# A minibinder on the strand edge of a GerMN domain-containing protein

The surface this binder covers is an exposed β-strand and the patch beside it, formed by short helices, loops and parts of other strands. It belongs to a GerMN domain-containing protein from Eisenbacteria bacterium. The 75-residue minibinder pairs its second strand with the target's strand and lays its first helix across the neighbouring patch. All structures and binding effects here are computed rather than measured, and they may be mistaken.

Target sequence: MRRLIPIALLLPLLVGCGNRNLILTIDILSFMDPGSRTVNYGPIPPTPSDTVEVFSDSLNLLQGVSDVTRVMSASLDVAASFDNTSGAATGEVLIYFAAADSANPFTTTPIASIPFQLLAGQITNVSTHIEASPALAEVLTHDRAKVGLRIIFNGTSFPILGTETLTKLTATVIMKKDL

Starting binder: MVEQPVKYKDDDGNEFRLEITLEGKNKKELYELAAAAMKIAAPQFKDDIEKNREKAMSVLISTAKEIKEAIDKLN

Predicted starting complex, target first:
Amino acid sequence: MRRLIPIALLLPLLVGCGNRNLILTIDILSFMDPGSRTVNYGPIPPTPSDTVEVFSDSLNLLQGVSDVTRVMSASLDVAASFDNTSGAATGEVLIYFAAADSANPFTTTPIASIPFQLLAGQITNVSTHIEASPALAEVLTHDRAKVGLRIIFNGTSFPILGTETLTKLTATVIMKKDL
Amino acid sequence: MVEQPVKYKDDDGNEFRLEITLEGKNKKELYELAAAAMKIAAPQFKDDIEKNREKAMSVLISTAKEIKEAIDKLN
Repeated sequence: MRRLIPIALLLPLLVGCGNRNLILTIDILSFMDPGSRTVNYGPIPPTPSDTVEVFSDSLNLLQGVSDVTRVMSASLDVAASFDNTSGAATGEVLIYFAAADSANPFTTTPIASIPFQLLAGQITNVSTHIEASPALAEVLTHDRAKVGLRIIFNGTSFPILGTETLTKLTATVIMKKDL
Repeated sequence: MVEQPVKYKDDDGNEFRLEITLEGKNKKELYELAAAAMKIAAPQFKDDIEKNREKAMSVLISTAKEIKEAIDKLN
């Protein structure tokens, strides 16, 4: 009897073939004007809630992606710092991405939501990670984008006054080159 | 795997940052991915080219050279 060496030992090696990834880690804050990274809020008088909105100029984050690659996934790391001088509030920071020709980025669904709680005279840092955002991946197929920030304050002590600064806004984009 | 940070500082001191990571089986695949990465990255400096053309083009050229050198060092 002759025993043949099984070919099954070669099959696991073939599973790894063809993975061709281009990964871009984009520091989106570095593409934004400094004024778009920071929000001075207040003084907010006694109200049930208040909202502050800021958006960037048109940013050239990715261009010509569809000609060269396909976007497979996009994730986002967001961090913000509140230097709250007075008042107390809870709320959330909402991050929006929209195509640059959009007149109002705030009509889209927010990509990220970061809850916060503020106390007078305290610095509060908040962050979140969004693992696979189909909305972010779709926006990144456009030539240019806008980033919008909305802060919702639900005050418990007034007036509310301070500064919010985005300290991290990093996209990780996984693309495949066509074979 | 090749990882290449790209940094550009304009005349106002603003620093633009991204990182390019290439994953491929061999040098040919890495070169093809590098070419795709440079096609995508170059337009990201378009507004700065109008403002500071010589420096923006220098960064793009040096980035392409550094990626090629990193690929060439792989075995």

At the start, binder R17, E19, T21 and E23 make backbone hydrogen bonds with target D27, T25, I23 and N21 respectively, in an antiparallel ladder. The binder's helix runs from target R20 past L22 and L62 to F31. Each round makes one mutation in the working design, meaning the best variant so far, and is judged against it.

## Around target R20 and N21

In the first round, L33->N is predicted to impair binding. L33 sits on the binder's helix, resting against target R20 and N21, and with asparagine there the binder can no longer be placed reliably. Leucine can cover the aliphatic stretch of an arginine, so a shorter, polar amide plausibly makes a poorer partner for R20. The working design keeps L33.

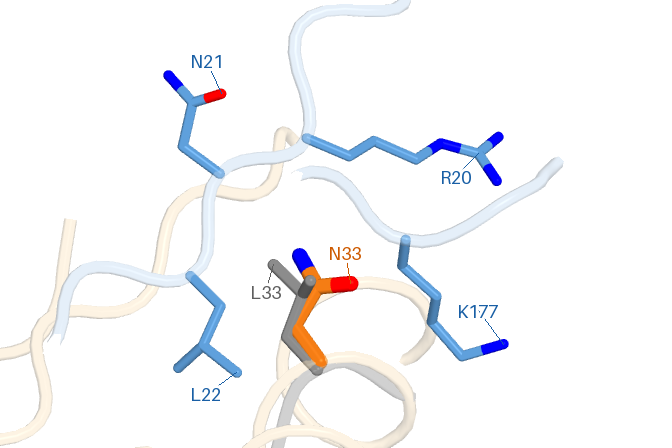
Binder L33->N overlaid on the earlier pose, with the old side chain gray, the new one orange, and target R20, N21, L22 and K177 blue. Throughout, dashed lines are the polar contacts of just the one model drawn; the text follows the consensus of the predictions, so the two can differ.

Computed binding also goes down with E23->S, at the end of the binder's second strand. Besides its backbone pairing, the glutamate lies against target N21 and hydrogen-bonds to it. The serine variant has no dependable binding geometry, so I cannot say which contacts survive. Serine offers less surface and only modest support for a strand, and either could matter. E23 stays.

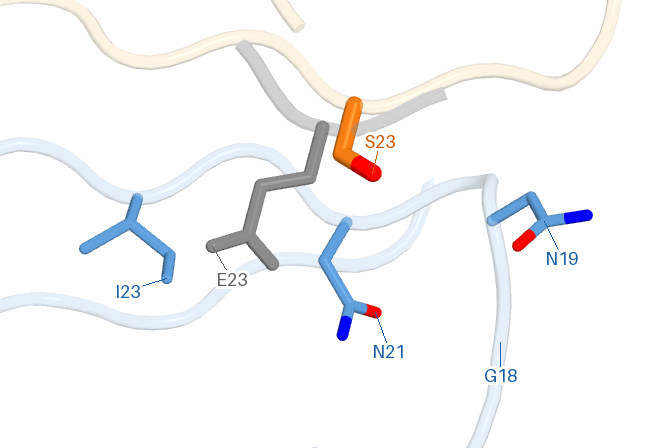
Binder E23->S, shown with target G18, N19, N21 and I23.

K25->Y, in the loop after that strand, is predicted to be damaging. The binder's lysine touches target C17, whereas the tyrosine variant's position on the target is uncertain. A bulky ring may be harder to accommodate in this loop than a flexible chain, though no contact demonstrates it. The starting sequence remains the working design.

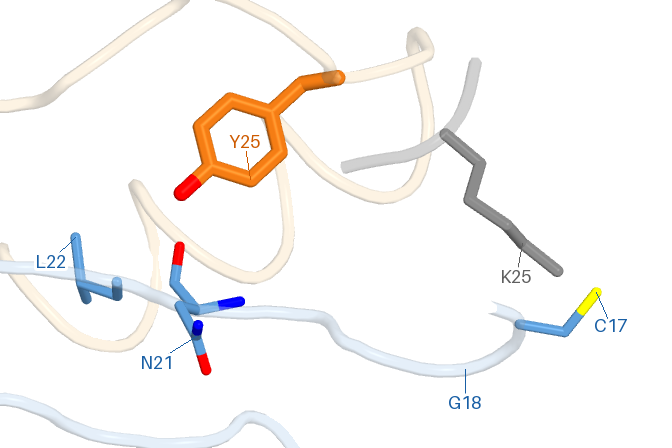
Binder K25->Y overlaid on the earlier pose, near target C17, G18, N21 and L22.

## The binder's helix and the loop leading into it

With Q44->L, toward the far end of the binder's helix, computed binding goes up sharply. The glutamine lies against target F31 and L61 and hydrogen-bonds to the L61 backbone. Leucine gives up that bond but keeps both neighbours, and binder F45 now reaches F31 as well. My reading is that this aromatic and aliphatic patch prefers a nonpolar partner, since an amide must shed water to sit there and its hydrogen bond may not repay the cost. L44 is carried forward.

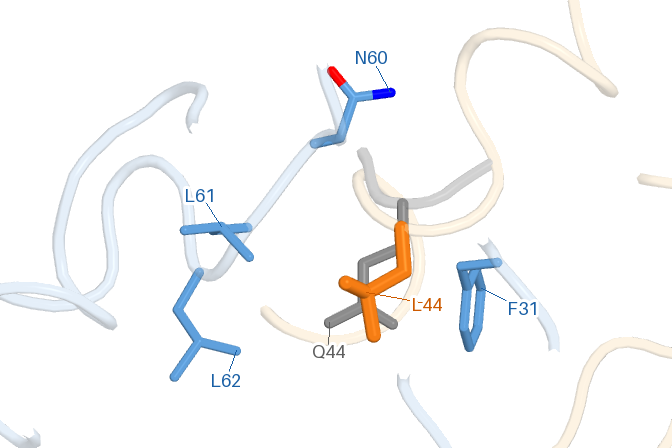
Binder Q44->L among target F31, N60, L61 and L62.

G24->M is predicted to impair binding severely. This glycine, in the binder loop between strand and helix, only grazes target N19, and the methionine variant yields no trustworthy complex. So faint a contact does not explain so large an effect. Glycine can adopt backbone angles that strain other residues, so the loop may need it to turn, or there may be no room for a side chain. G24 is retained.

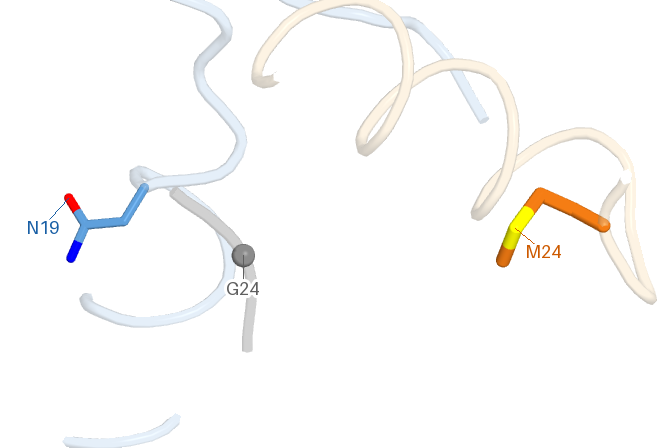
Binder G24->M overlaid on the earlier pose, beside target N19.

## Along the paired strands

T21->I, within the binder's pairing strand, is predicted to be tolerated, with no clear gain. Both residues make the backbone bond to target I23 and lean against that residue. Elsewhere, binder D47 picks up a hydrogen bond to target N60, while binder I40 loses touch with target M175. Threonine and isoleucine are both β-branched and well suited to strands, which may be why they are interchangeable here. The working design keeps T21.

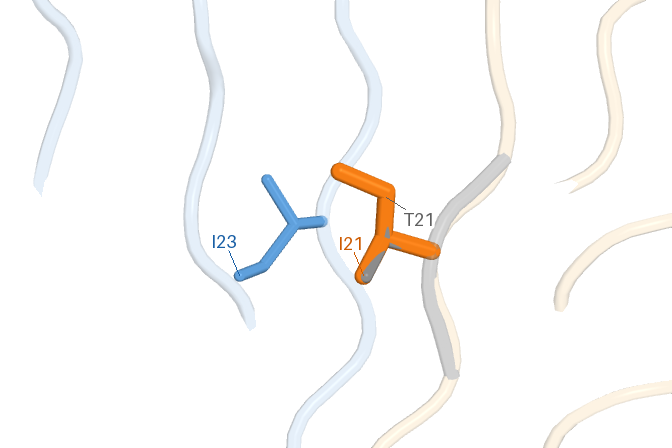
Binder T21->I opposite target I23.

On the same strand, R17->T lowers computed binding. The binder's arginine lies along target D27 and forms a salt bridge with it, while its backbone bonds to D27 and S30. Threonine preserves those backbone bonds and offers D27 a hydrogen bond of its own, but the salt bridge and packing disappear. With the pairing intact, the likely cause is the loss of a long, positive side chain next to the carboxylate. R17 stays.

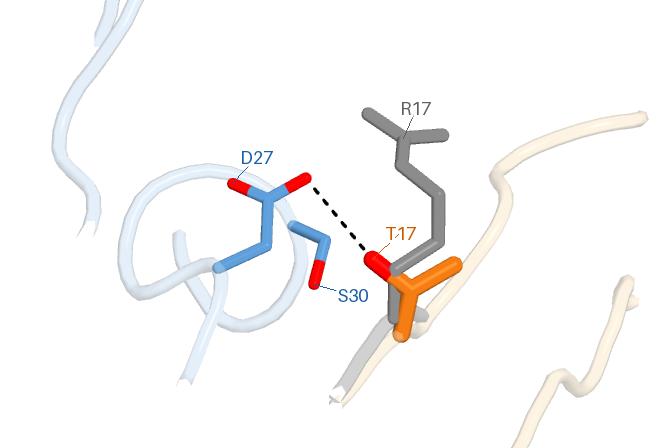
Binder R17->T with target D27 and S30, the old binder superimposed on the new pose.

The charge reversal E19->K is predicted to be advantageous. At this binder strand position, glutamate contributes only its backbone bond to target T25, while lysine keeps the bond and also settles against T25. That added contact could help. So could the change in charge, because target D27 is just two residues along from T25, on the same face of the strand, and may repel a glutamate. This round cannot separate the two ideas. K19 joins L44 in the working design.

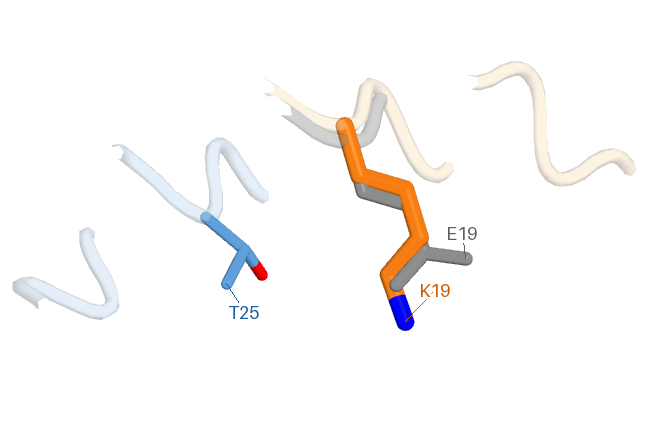
Binder E19->K across from target T25.

## Around target F31

L44->P leaves computed binding about level. In the working design, this binder helix leucine touches target F31, L61 and L62. Proline retains only F31, and binder F45 loses its own contact with that ring. In exchange, binder I40 gains a backbone hydrogen bond to target Q63, and binder K46 comes against Q63 too. Proline often reshapes a helix, and the new contacts may offset the lost ones. Like leucine, it also spares the patch a polar side chain. L44 is kept.

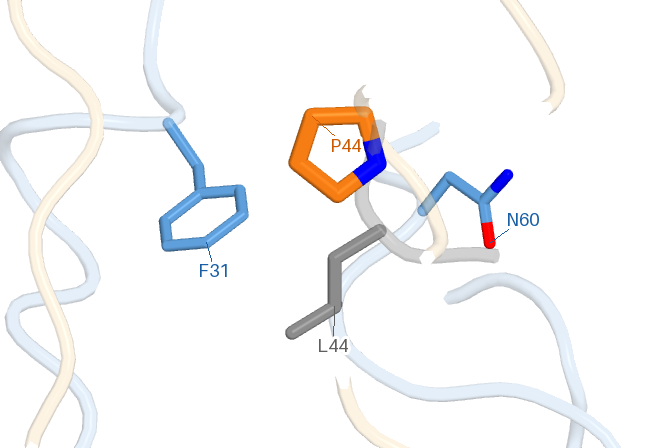
Binder L44->P with target F31 and N60, the old binder superimposed on the new pose.

F16->K, on the binder's pairing strand, is predicted to improve binding greatly. Phenylalanine contacts target S30 and F31, and lysine contacts only F31, so the contacts alone do not account for the gain. Perhaps the site is partly exposed, letting lysine lay its methylene groups against the ring while its charged tip stays in water. More positive charge in the region of target D27 might also help. K16 is carried forward with K19 and L44.

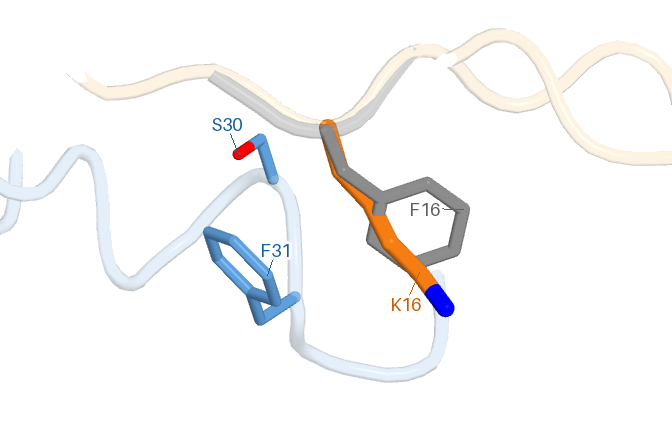
Binder F16->K next to target S30 and F31.

## Strand side chains and the flank of the helix

E23->T is predicted to be neutral. Threonine holds the binder's backbone pairing with target N21 but loses the glutamate's additional hydrogen bond and packing there, and binder T21 no longer rests against target I23. The glutamate's side-chain contacts therefore look dispensable in this design. Threonine may fare better than serine did because it favors strands more, or because the intervening mutations make the interface more forgiving. The working design retains E23.

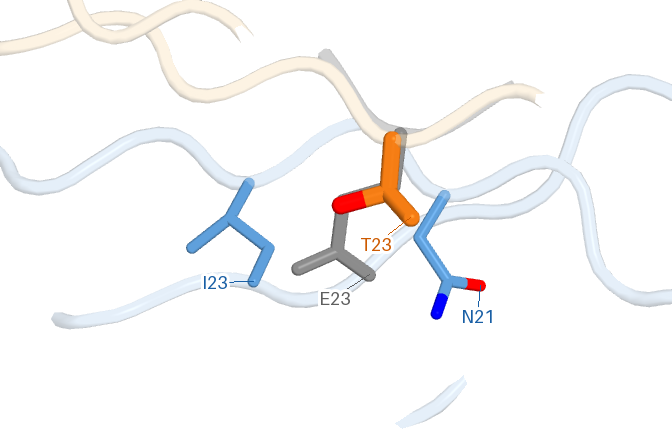
Binder E23->T, shown with target N21 and I23.

Computed binding hardly moves with K19->T. The backbone bond to target T25 persists, the lysine's packing against T25 goes, and binder L33 gains contact with target R20. This sharpens the earlier result at position 19. If a neutral threonine does about as well as lysine, the advantage over glutamate probably owes more to removing a negative charge than to anything particular to lysine. K19 remains.

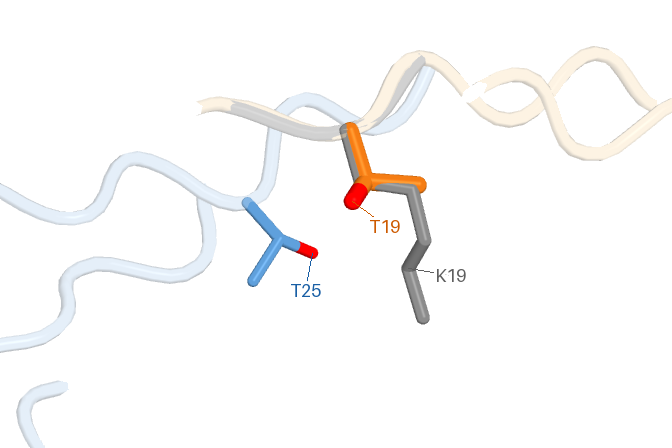
Binder K19->T with target T25, the old binder superimposed on the new pose.

On the binder's helix, A36->D is predicted to be tolerated without any real advantage. Alanine already touches target K177. Aspartate keeps that contact, adds a salt bridge to the lysine and reaches target V68. The interface looks richer, but the cost of partly dehydrating a carboxylate beside a valine may cancel what the ion pair provides. The mutation is not carried forward.

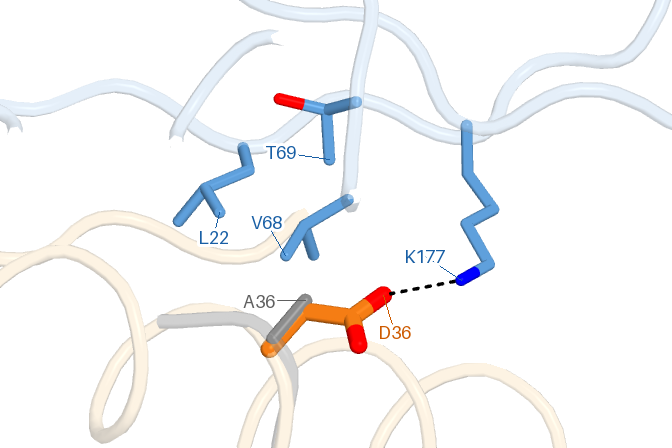
Binder A36->D among target L22, V68, T69 and K177.

T21->I comes up again, now in a binder carrying K16 and K19, and computed binding is essentially unchanged. Either residue pairs with target I23 and lies against it, and the only new contact is between binder L33 and target R20. The same result in two backgrounds suggests that extra hydrophobic surface earns little at this position. T21 stays.

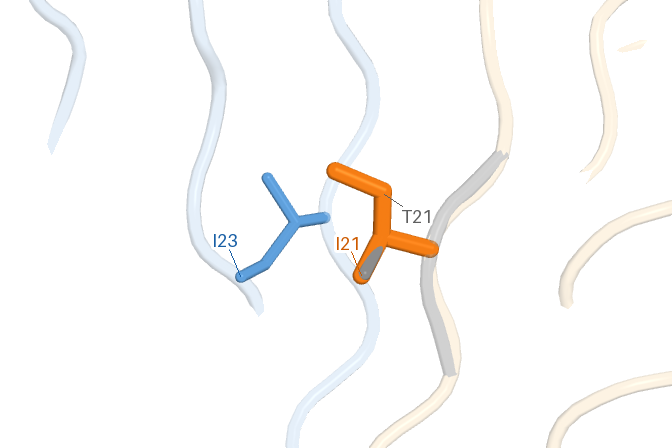
Binder T21->I with target I23, the old binder superimposed on the new pose.

K16->V is predicted to be highly damaging. Where the binder's lysine touches just target F31, valine touches both S30 and F31, and binder F45 loses its contact with F31. That loss may contribute, although it also accompanied the tolerated L44->P. Both phenylalanine and valine contact S30, and both do far worse than lysine, so I infer that this site favors a flexible, charged side chain over a purely hydrophobic one. The working design keeps K16.

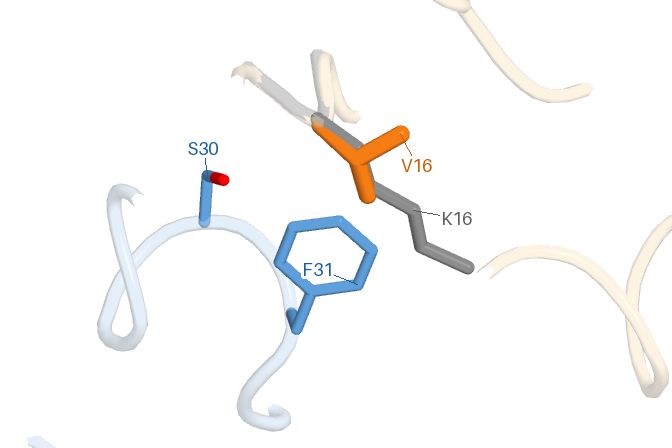
Binder K16->V next to target S30 and F31.

## The whole interface

The best design overall carries Q44->L, E19->K and F16->K. Its predicted binding is far better than that of the starting binder, and its interface is modelled with confidence.

Final binder: MVEQPVKYKDDDGNEKRLKITLEGKNKKELYELAAAAMKIAAPLFKDDIEKNREKAMSVLISTAKEIKEAIDKLN

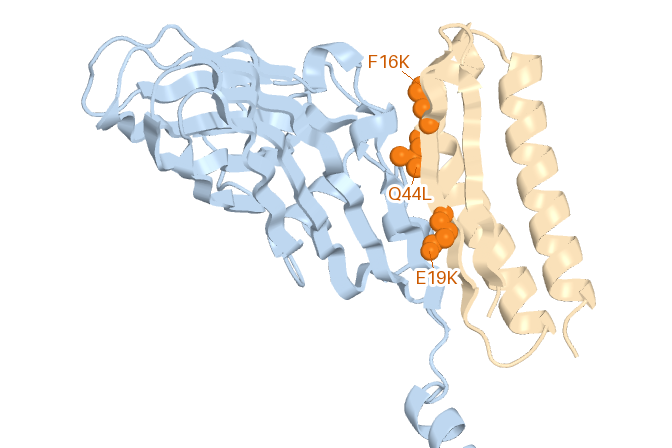
The whole final complex, with the target pale blue, the binder pale orange, and the side chains that differ from the start as orange spheres.

The predictions favor a binder that pairs its strand with target N21, I23, T25 and D27 and carries positive charge toward the D27 end. That means lysine at binder position 16, beside target F31, and arginine at 17 for the salt bridge to D27. Position 19 does well with lysine or threonine. Farther along, the backbone seems to matter more than side-chain contacts, since 21 accepts threonine or isoleucine and 23 accepts glutamate or threonine.

On the helix, the predictions favor leucine at binder position 33, against target N21, and a nonpolar residue at 44, against F31, where leucine and proline perform alike. In the final model, binder A37 meets target L22, I40 sits among target L62, V65, V68, T69 and M175, and F45 helps cover F31. Salt bridges from binder E29 to target R20 and from binder D47 to target R144 flank this face, although none of these five binder positions is tested by mutation.

The predictions argue against phenylalanine or valine at binder position 16, threonine at 17, glutamate at 19, serine at 23, and polar amides at 33 or 44. They also disfavor added bulk in the connecting loop, both at K25 and especially at G24. An extra salt bridge at position 36 brings no predicted benefit, so a new contact is best judged by how well the whole side chain suits its surroundings.